The target is a DUF1508 domain-containing protein from Actinoplanes, or possibly a single domain of it.

Target sequence: MSAARFRVLQLQPGRVYWRLLAINNRDLGRAATAFPDVRSCRAAVVWLQEHAAQLSVLTVRTGPTSWGWRIVADGPAVAVASRQYQRRIQAEQAAAIVLALIPGAEPLADDGVLAI

The starting binder is a minibinder of 94 residues: VEEMNAELRRLYDEMKANGAEAAALLAEARKRADAGDAELAQLMELQRVFQDLLSLVSTEDYPDEEQMRIDIEFRRDIVNYQRTLIAKLRRRLA

Predicted structure:
Amino acid sequence: MSAARFRVLQLQPGRVYWRLLAINNRDLGRAATAFPDVRSCRAAVVWLQEHAAQLSVLTVRTGPTSWGWRIVADGPAVAVASRQYQRRIQAEQAAAIVLALIPGAEPLADDGVLAI
Amino acid sequence: VEEMNAELRRLYDEMKANGAEAAALLAEARKRADAGDAELAQLMELQRVFQDLLSLVSTEDYPDEEQMRIDIEFRRDIVNYQRTLIAKLRRRLA
């Protein structure tokens, strides 16, 4: 059983995100930008899983007393933290855990879309 | 920077307002529904969706412009989704 899994979040036609969830359903992170469809979103997840070792982390302030992280490829942000941390080191540690979880996470499931 | 943080706060406030509107509409829909109705089960699931959507965003101002752009785009997508769900709910109650 994987410690983490990817799920689709389709908010509108042409606005598809992925979320990375821990085994206890805590939201660890999400796609930095929307994808035009589920297929391209799934392909991005596969790419992320294959290239996790080559990605970089930036710790970023998300408010006066809070920190988050961005995972970046050679420039663009590919993922952002879903949670905020009181200290920079906590955000840094959280990002390291996320990068370690990504290669072995369950890939994007078709039934992760929020629906009425 | 200041404009983008104002937009983030405005979008968050709209997300909250939409959640409150949905809660009121769901309460009305529950009054009309029969016990054990499949519609009632769907309405309860919709309530969880609105709660989940609000949990996806931060309430603090951002100093980092790239992070602000990323979050504004996400919140706009959430607000549009909330409006779609509310419109569907209002049609069911009409």

The site spans several strands of the target and their adjoining loops. It offers nonpolar side chains, including L9, L11, A32, V80 and I116, along with the aromatic Y17 and the arginines R15, R19, R30 and R70. The binder faces it with helix 2, helix 3 and the loop between them. All structures and effects on binding here are computed predictions, not measurements. Every mutation is in the binder, and each mutant is made from the running best, initially the starting design.

F74, on binder helix 3, lies against target L9, L11, Y17 and R30. Does F74->V give the target a stronger predicted partner than the running best?

Result: No, a far weaker one. Valine reaches only target Y17, the binder shifts, and the salt bridge from binder D52 to target R19 disappears. The phenyl ring probably spans a patch too broad for a short side chain.

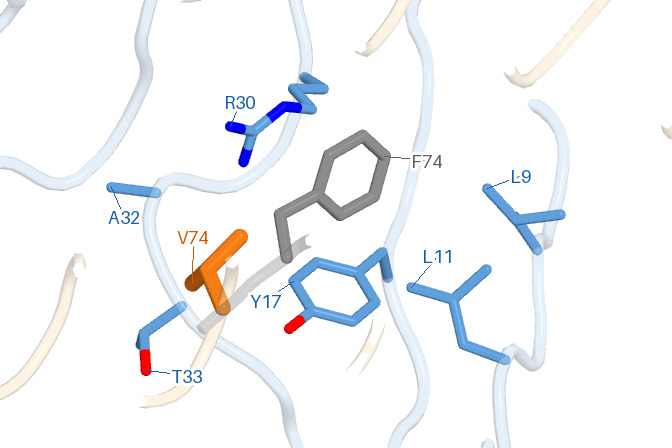
F74->V near target L9, L11, Y17 and R30, with the old side chain gray, the new one orange and target residues blue. These views use one predicted model apiece and draw its polar contacts as dashes; the text follows the consensus of the predictions, so the two can differ.

On helix 3, binder E73 and D77 both form salt bridges with target R15, and D77 also touches target L11 and hydrogen-bonds to Y17. Is predicted binding tighter or looser after E73->W + D77->W?

Result: Much looser. The binder cannot be placed reliably, so its new contacts are unknown. Large indole rings may crowd this surface while removing the charges that complement target R15, but the blame cannot be divided between the mutations.

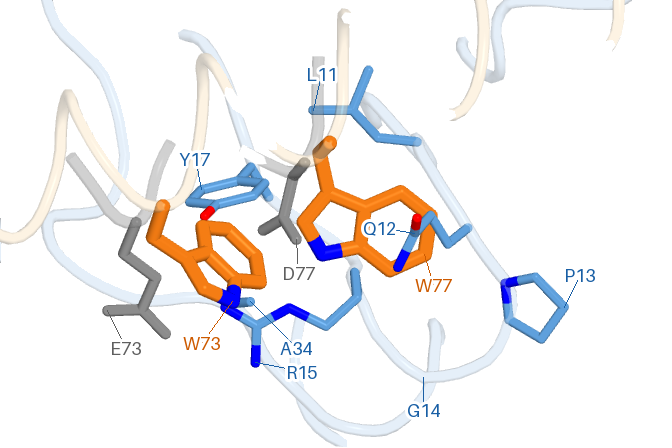
E73->W + D77->W laid onto the earlier design's pose, near target L11, Q12, R15 and Y17.

Now binder D77 changes alone, at its place beside target L11, R15 and Y17. Is D77->Y a predicted upgrade?

Result: No, a large downgrade. Again no trustworthy arrangement of the complex emerges. Tyrosine removes a negative charge and adds a ring, and a plausible reading is that this position has no room for so much bulk.

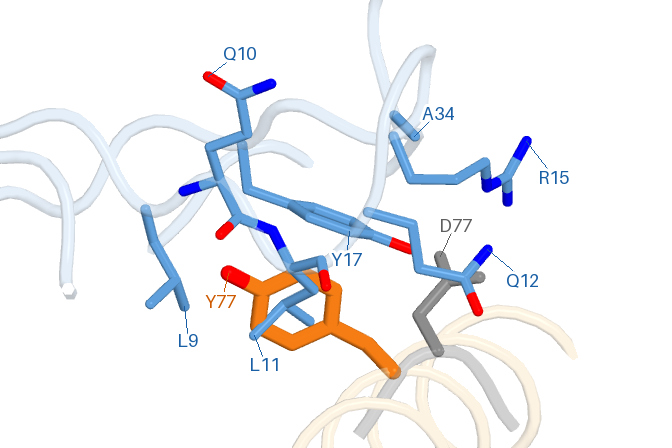
D77->Y laid onto the earlier design's pose, near target L11, R15 and Y17.

Binder L46, on helix 2, rests against target I116. Is the L46->Y mutant expected to bind the target worse?

Result: No, about equally. Tyrosine keeps the contact with target I116, which binder V49 now also reaches. Either side chain seems to supply enough nonpolar surface, and the starting design remains the running best.

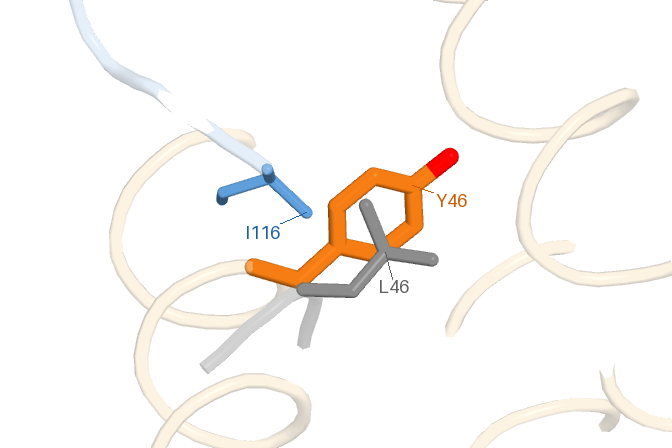
L46->Y beside target I116.

In the binder's loop, E60 touches target G63 and hydrogen-bonds to S66, while L85 on helix 3 meets target I116. If we make E60->Q + L85->Y, do we lose predicted affinity?

Result: No, we gain a great deal, and this mutant becomes the running best. Q60 lies along target G63 and P64 and hydrogen-bonds to T65, including its backbone. Y85 has no persistent contact with the target. Elsewhere, binder F50 gains target L11 and binder L56 gains target S82 and R83, while the bridge from binder D52 to target R19 is among the losses. The new hydrogen bonds are a tempting explanation, but this mutant alone cannot show which mutation matters.

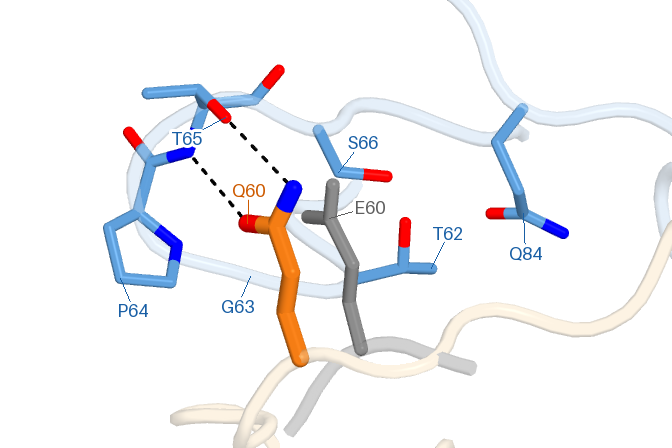
E60->Q near target G63, P64, T65 and S66.

Binder Q60, now engaging target G63, P64 and T65, returns to glutamate while Y85 stays. Is the Q60->E mutant predicted to bind better than, worse than or the same as the running best?

Result: About the same. Glutamate still touches target G63 and P64, and hydrogen-bonds to T65 and S66. Since this mutant differs from the start only by L85->Y, the earlier gain appears to belong to the tyrosine. Its direct contacts do not explain why, though it may alter how the binder's helices settle. The running best keeps Q60 and Y85.

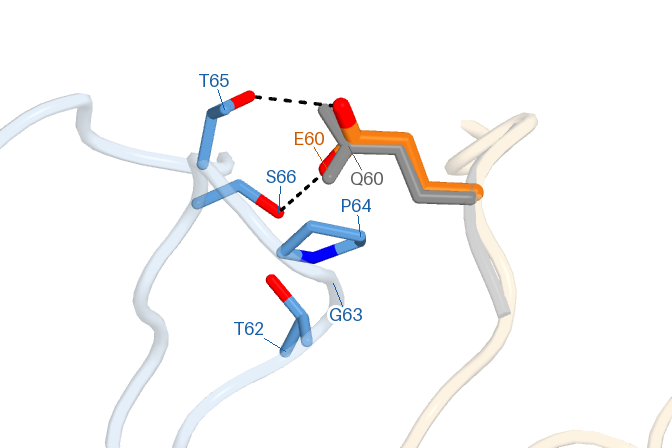
Q60->E near target G63, P64, T65 and S66.

Binder D61, in the loop, only grazes target T62, G63 and P64, and binder Y85 has no regular partner on the target. Does D61->E + Y85->N make a stronger predicted partner than the running best?

Result: No, a weaker one. E61 brushes target T62 and G63, and N85 scarcely reaches target I116. Helix 2 moves back toward its starting contacts: binder D52 regains target R19, while binder F50 loses target L11 and binder L56 loses target S82 and R83. This fits an indirect role for Y85, although D61->E may contribute.

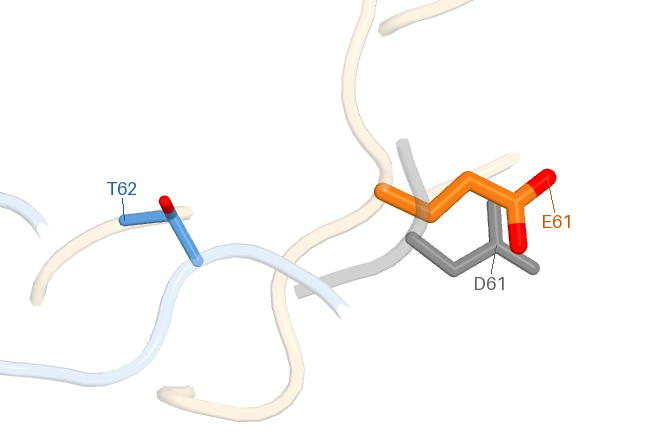
D61->E beside target T62.

Binder N80, on helix 3, touches target Q12 and makes a backbone hydrogen bond with it. Should we expect tighter or looser binding after N80->Q?

Result: Neither, really. Glutamine stays against target Q12 without that hydrogen bond. New ones form from binder D77 to target Q12 and from binder Q42 to the backbone of target A115, so the exchanges may roughly cancel. N80 stays.

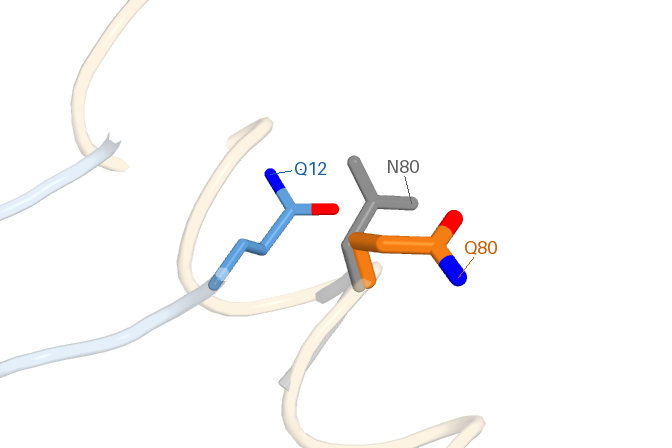
N80->Q beside target Q12.

Farther along helix 3, binder K88 leans on target I116. Is K88->R an upgrade in predicted binding?

Result: No, more of a sidegrade. Arginine keeps the positive charge but makes only glancing contact with target I116, suggesting that close packing here contributes little. K88 is retained.

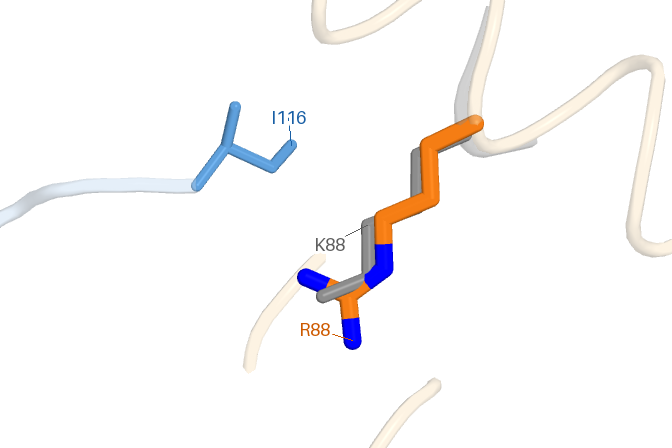
K88->R beside target I116.

Binder D77 engages target L11, R15 and Y17, whereas binder Y85 has no lasting contact across the interface. Is the D77->A + Y85->M mutant predicted to bind worse?

Result: Yes, far worse. There is no dependable placement from which to read contacts. Alanine cannot make aspartate's salt bridge or hydrogen bond, and methionine replaces the tyrosine linked to the earlier gain. Either loss, or both, could be responsible.

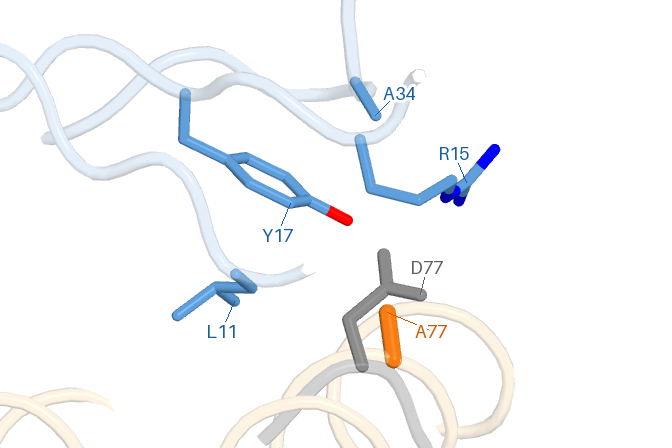
D77->A laid onto the earlier design's pose, near target L11, R15 and Y17.

Binder Q60 meets target G63, P64 and T65, and binder D77 sits among target L11, R15 and Y17. If we make Q60->H + D77->G, does computed affinity fall?

Result: No, it is roughly kept, and the running best is unchanged. Histidine touches target G63 and P64 without bonding to T65, and glycine only skims target L11, Q12 and R15. Meanwhile, binder F74 gains target L9, binder I78 gains target L11, and binder E73 adds a backbone hydrogen bond with target R15. Removing the side chain may let its neighbors close in and compensate. The salt bridge from D77 is therefore dispensable, at least in this combination.

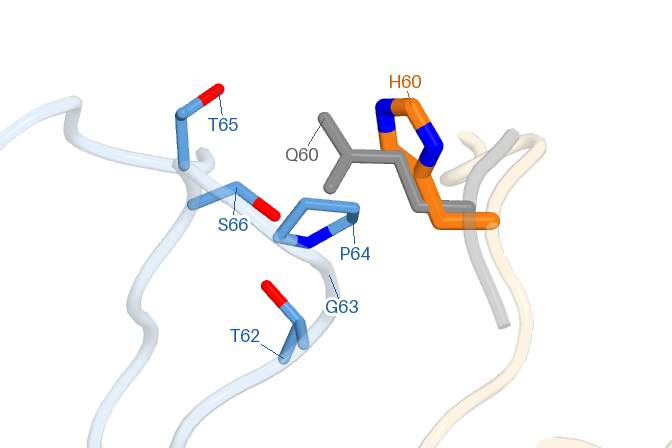
Q60->H near target G63, P64 and T65.

In the running best, binder F74 covers target L11, Y17 and R30, while binder Y85 holds no stable target contact. Is predicted binding better, worse or the same with F74->V + Y85->L?

Result: Much worse. Valine retains only target Y17, and leucine finds no consistent partner. The binder shifts, parting its S58 from target Q84 and its Q60 from target G63. This resembles F74->V alone, although losing Y85 may add to the damage.

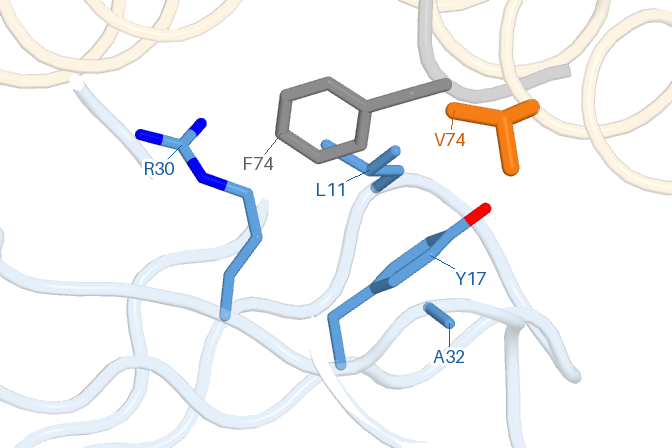
F74->V near target L11, Y17, R30 and A32.

Binder L46 now makes only faint contact with target L114 and A115. Would L46->W be expected to give the target a stronger partner?

Result: No, an equivalent one. Tryptophan settles against both residues, and binder F74 picks up target L9, yet the extra contact brings no clear benefit. With leucine, tyrosine and tryptophan all tolerated, this looks like a permissive edge of the interface. L46 stays.

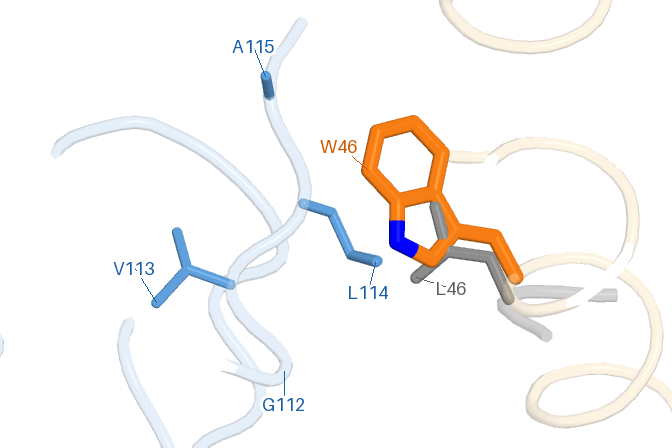
L46->W near target V113, L114 and A115.

Binder Y81, on helix 3, lies against target L11 and A115. Is modelled binding tighter or looser after Y81->A?

Result: Tighter, and A81 joins Q60 and Y85 in the running best. Alanine still touches target L11 and also meets I116. On helix 2, binder E45 gains target L114 and binder V49 gains target L9, while binder F50 leaves target L11. The smaller side chain probably lets the end of the target chain fit more comfortably against the helices.

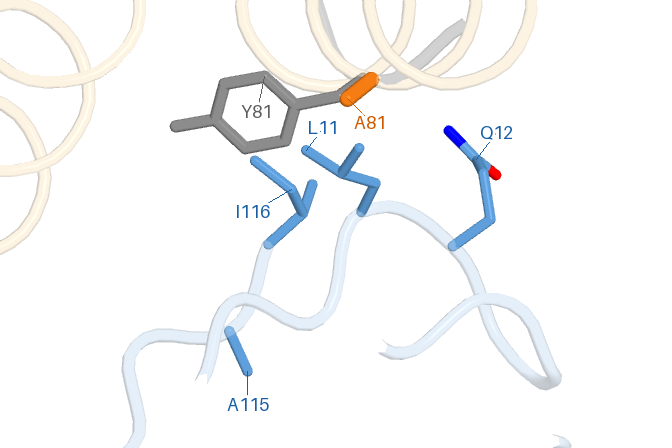
Y81->A near target L11, Q12, A115 and I116.

Binder Y62, in the loop, rests on target T62. Does Y62->N count as a predicted upgrade?

Result: No, a sidegrade, so Y62 stays. Asparagine preserves the contact. Binder L56 and S58 lose their hydrogen bonds with target Q84 and T62, respectively, while binder Q60 and P63 gain packing against target T65 and T62. The loop seems able to trade contacts without needing the aromatic ring.

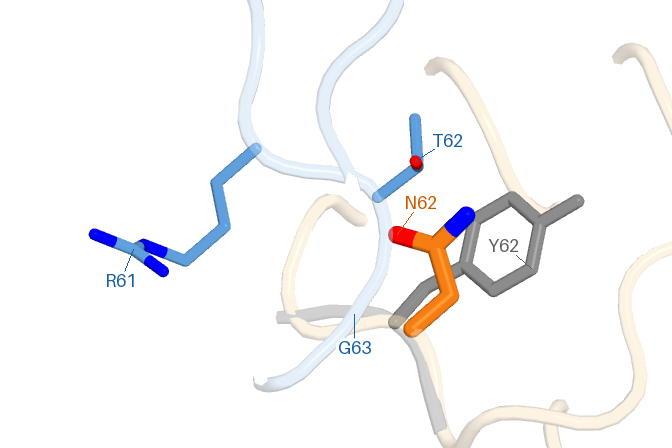
Y62->N near target R61, T62 and G63.

Binder D64, in the loop, forms a salt bridge with target R70, and binder F74 contacts target L11, Y17 and R30. Should we expect the D64->L + F74->S mutant to bind worse?

Result: Yes, much worse. Leucine merely brushes target V60, R61 and R70, and serine touches only target Y17. A charge pair and a broad nonpolar contact vanish together. The valine mutants make the loss of F74 a likely cause, but its share is not isolated here.

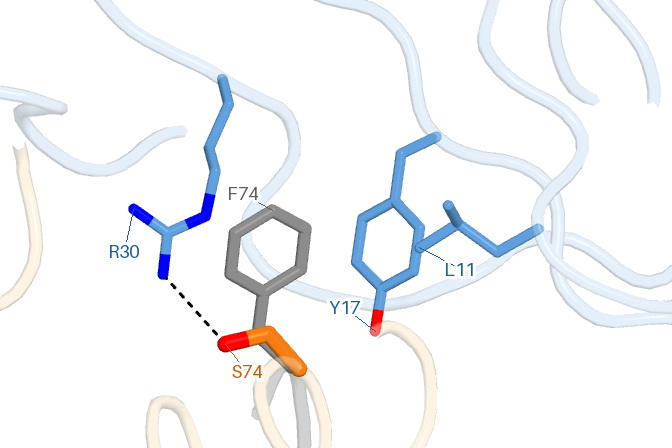
F74->S near target L11, Y17 and R30.

Binder L56, on helix 2, sits against target D27, S82 and R83 and makes a backbone hydrogen bond with target Q84. If we make L56->K, do we give up predicted affinity?

Result: No, it holds about level. Lysine keeps all these contacts, probably because its long hydrocarbon stem can stand in for leucine and the backbone bond needs no particular side chain. The running best keeps L56.

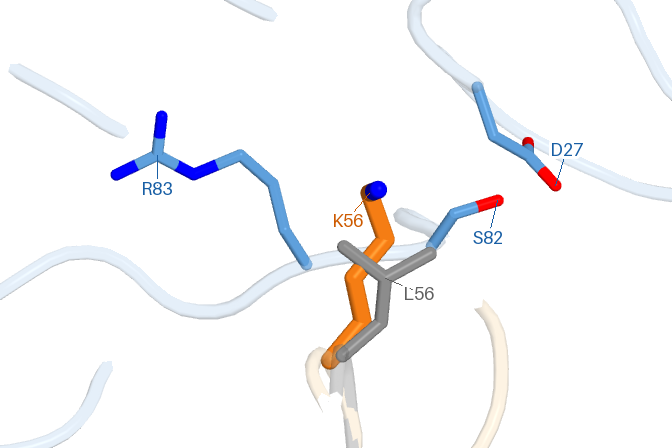
L56->K near target D27, S82 and R83.

Binder L56 adjoins target D27, S82, R83 and Q84, while binder I70, on helix 3, nestles against target A32 and V80. Is L56->W + I70->E better, worse or the same for predicted binding?

Result: Far worse. Tryptophan preserves leucine's contacts, but glutamate leaves the nonpolar patch and pairs with target R70. That arginine loses its salt bridge to binder D64, its packing with binder E66 and its hydrogen bond to binder Q67. I70->E is the likelier culprit, though it is not tested alone: a new salt bridge may cost more than it returns when it displaces existing interactions.

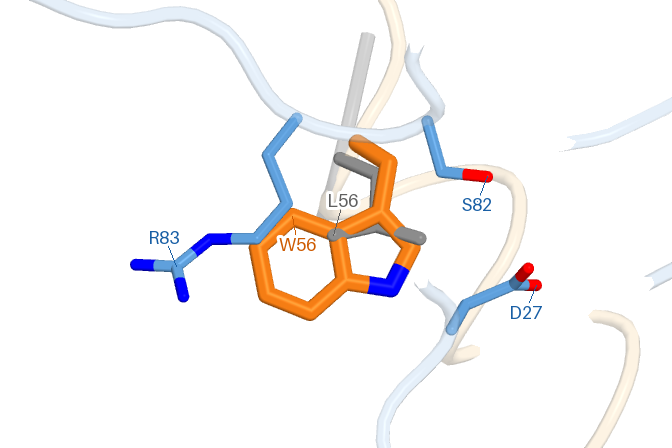
L56->W near target D27, S82 and R83.

Binder D64 pairs its negative charge with target R70. Does D64->P offer the target a stronger predicted partner than the running best?

Result: No, a weaker one. Proline touches target V60 but cannot form the salt bridge, and binder L56 and S58 lose contacts with target Q84 and T62. Those L56 and S58 losses also accompany the neutral Y62->N, so the missing charge or proline's constraint on the loop is the more likely reason.

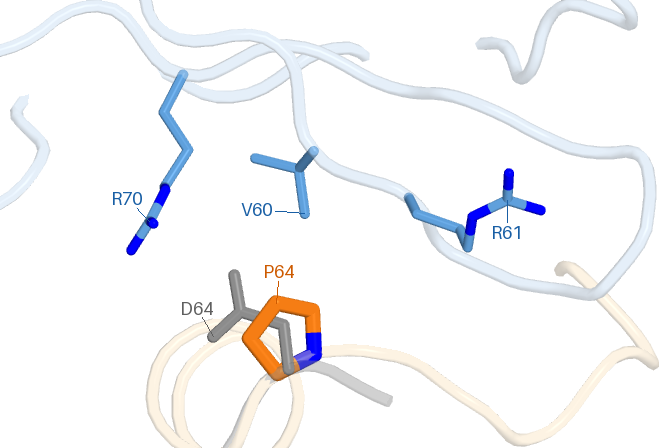
D64->P near target V60, R61 and R70.

The best design overall carries E60->Q + Y81->A + L85->Y. It ranks far above the start in predicted binding, and its interface is modelled with confidence.

Final sequence: VEEMNAELRRLYDEMKANGAEAAALLAEARKRADAGDAELAQLMELQRVFQDLLSLVSTQDYPDEEQMRIDIEFRRDIVNAQRTYIAKLRRRLA

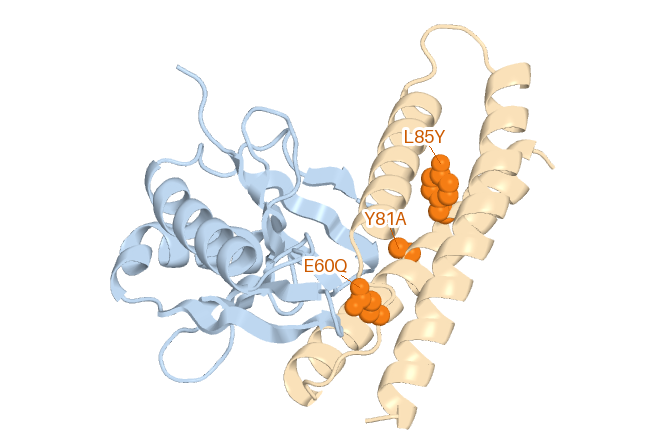
The whole final complex, with the target pale blue, the binder pale orange and the side chains that differ from the start as orange spheres.

Against this target, the predictions favor a nonpolar center on helix 3 surrounded by acidic side chains. At the center, binder F74 lays a large ring across target L11, Y17 and R30, and binder I70 covers target A32 and V80. Around them, binder D64 and E66 pair with target R70, binder D71 with target R30, and binder E73 and D77 with target R15. The evidence is firmest for F74, while the roles of E66 and D71 rest on modelled contacts alone.

The predictions also favor a small alanine at binder position 81 and tyrosine at 85, the latter apparently acting indirectly. Binder positions 46, 56, 60, 62, 80 and 88 each accept a substitution with little change, even when contacts are added or lost. The changes to avoid are shrinking F74, putting a bulky aromatic at 77 and replacing D64 with proline. On less direct evidence, the predictions also argue against an acid at binder position 70, where the target presents a nonpolar patch.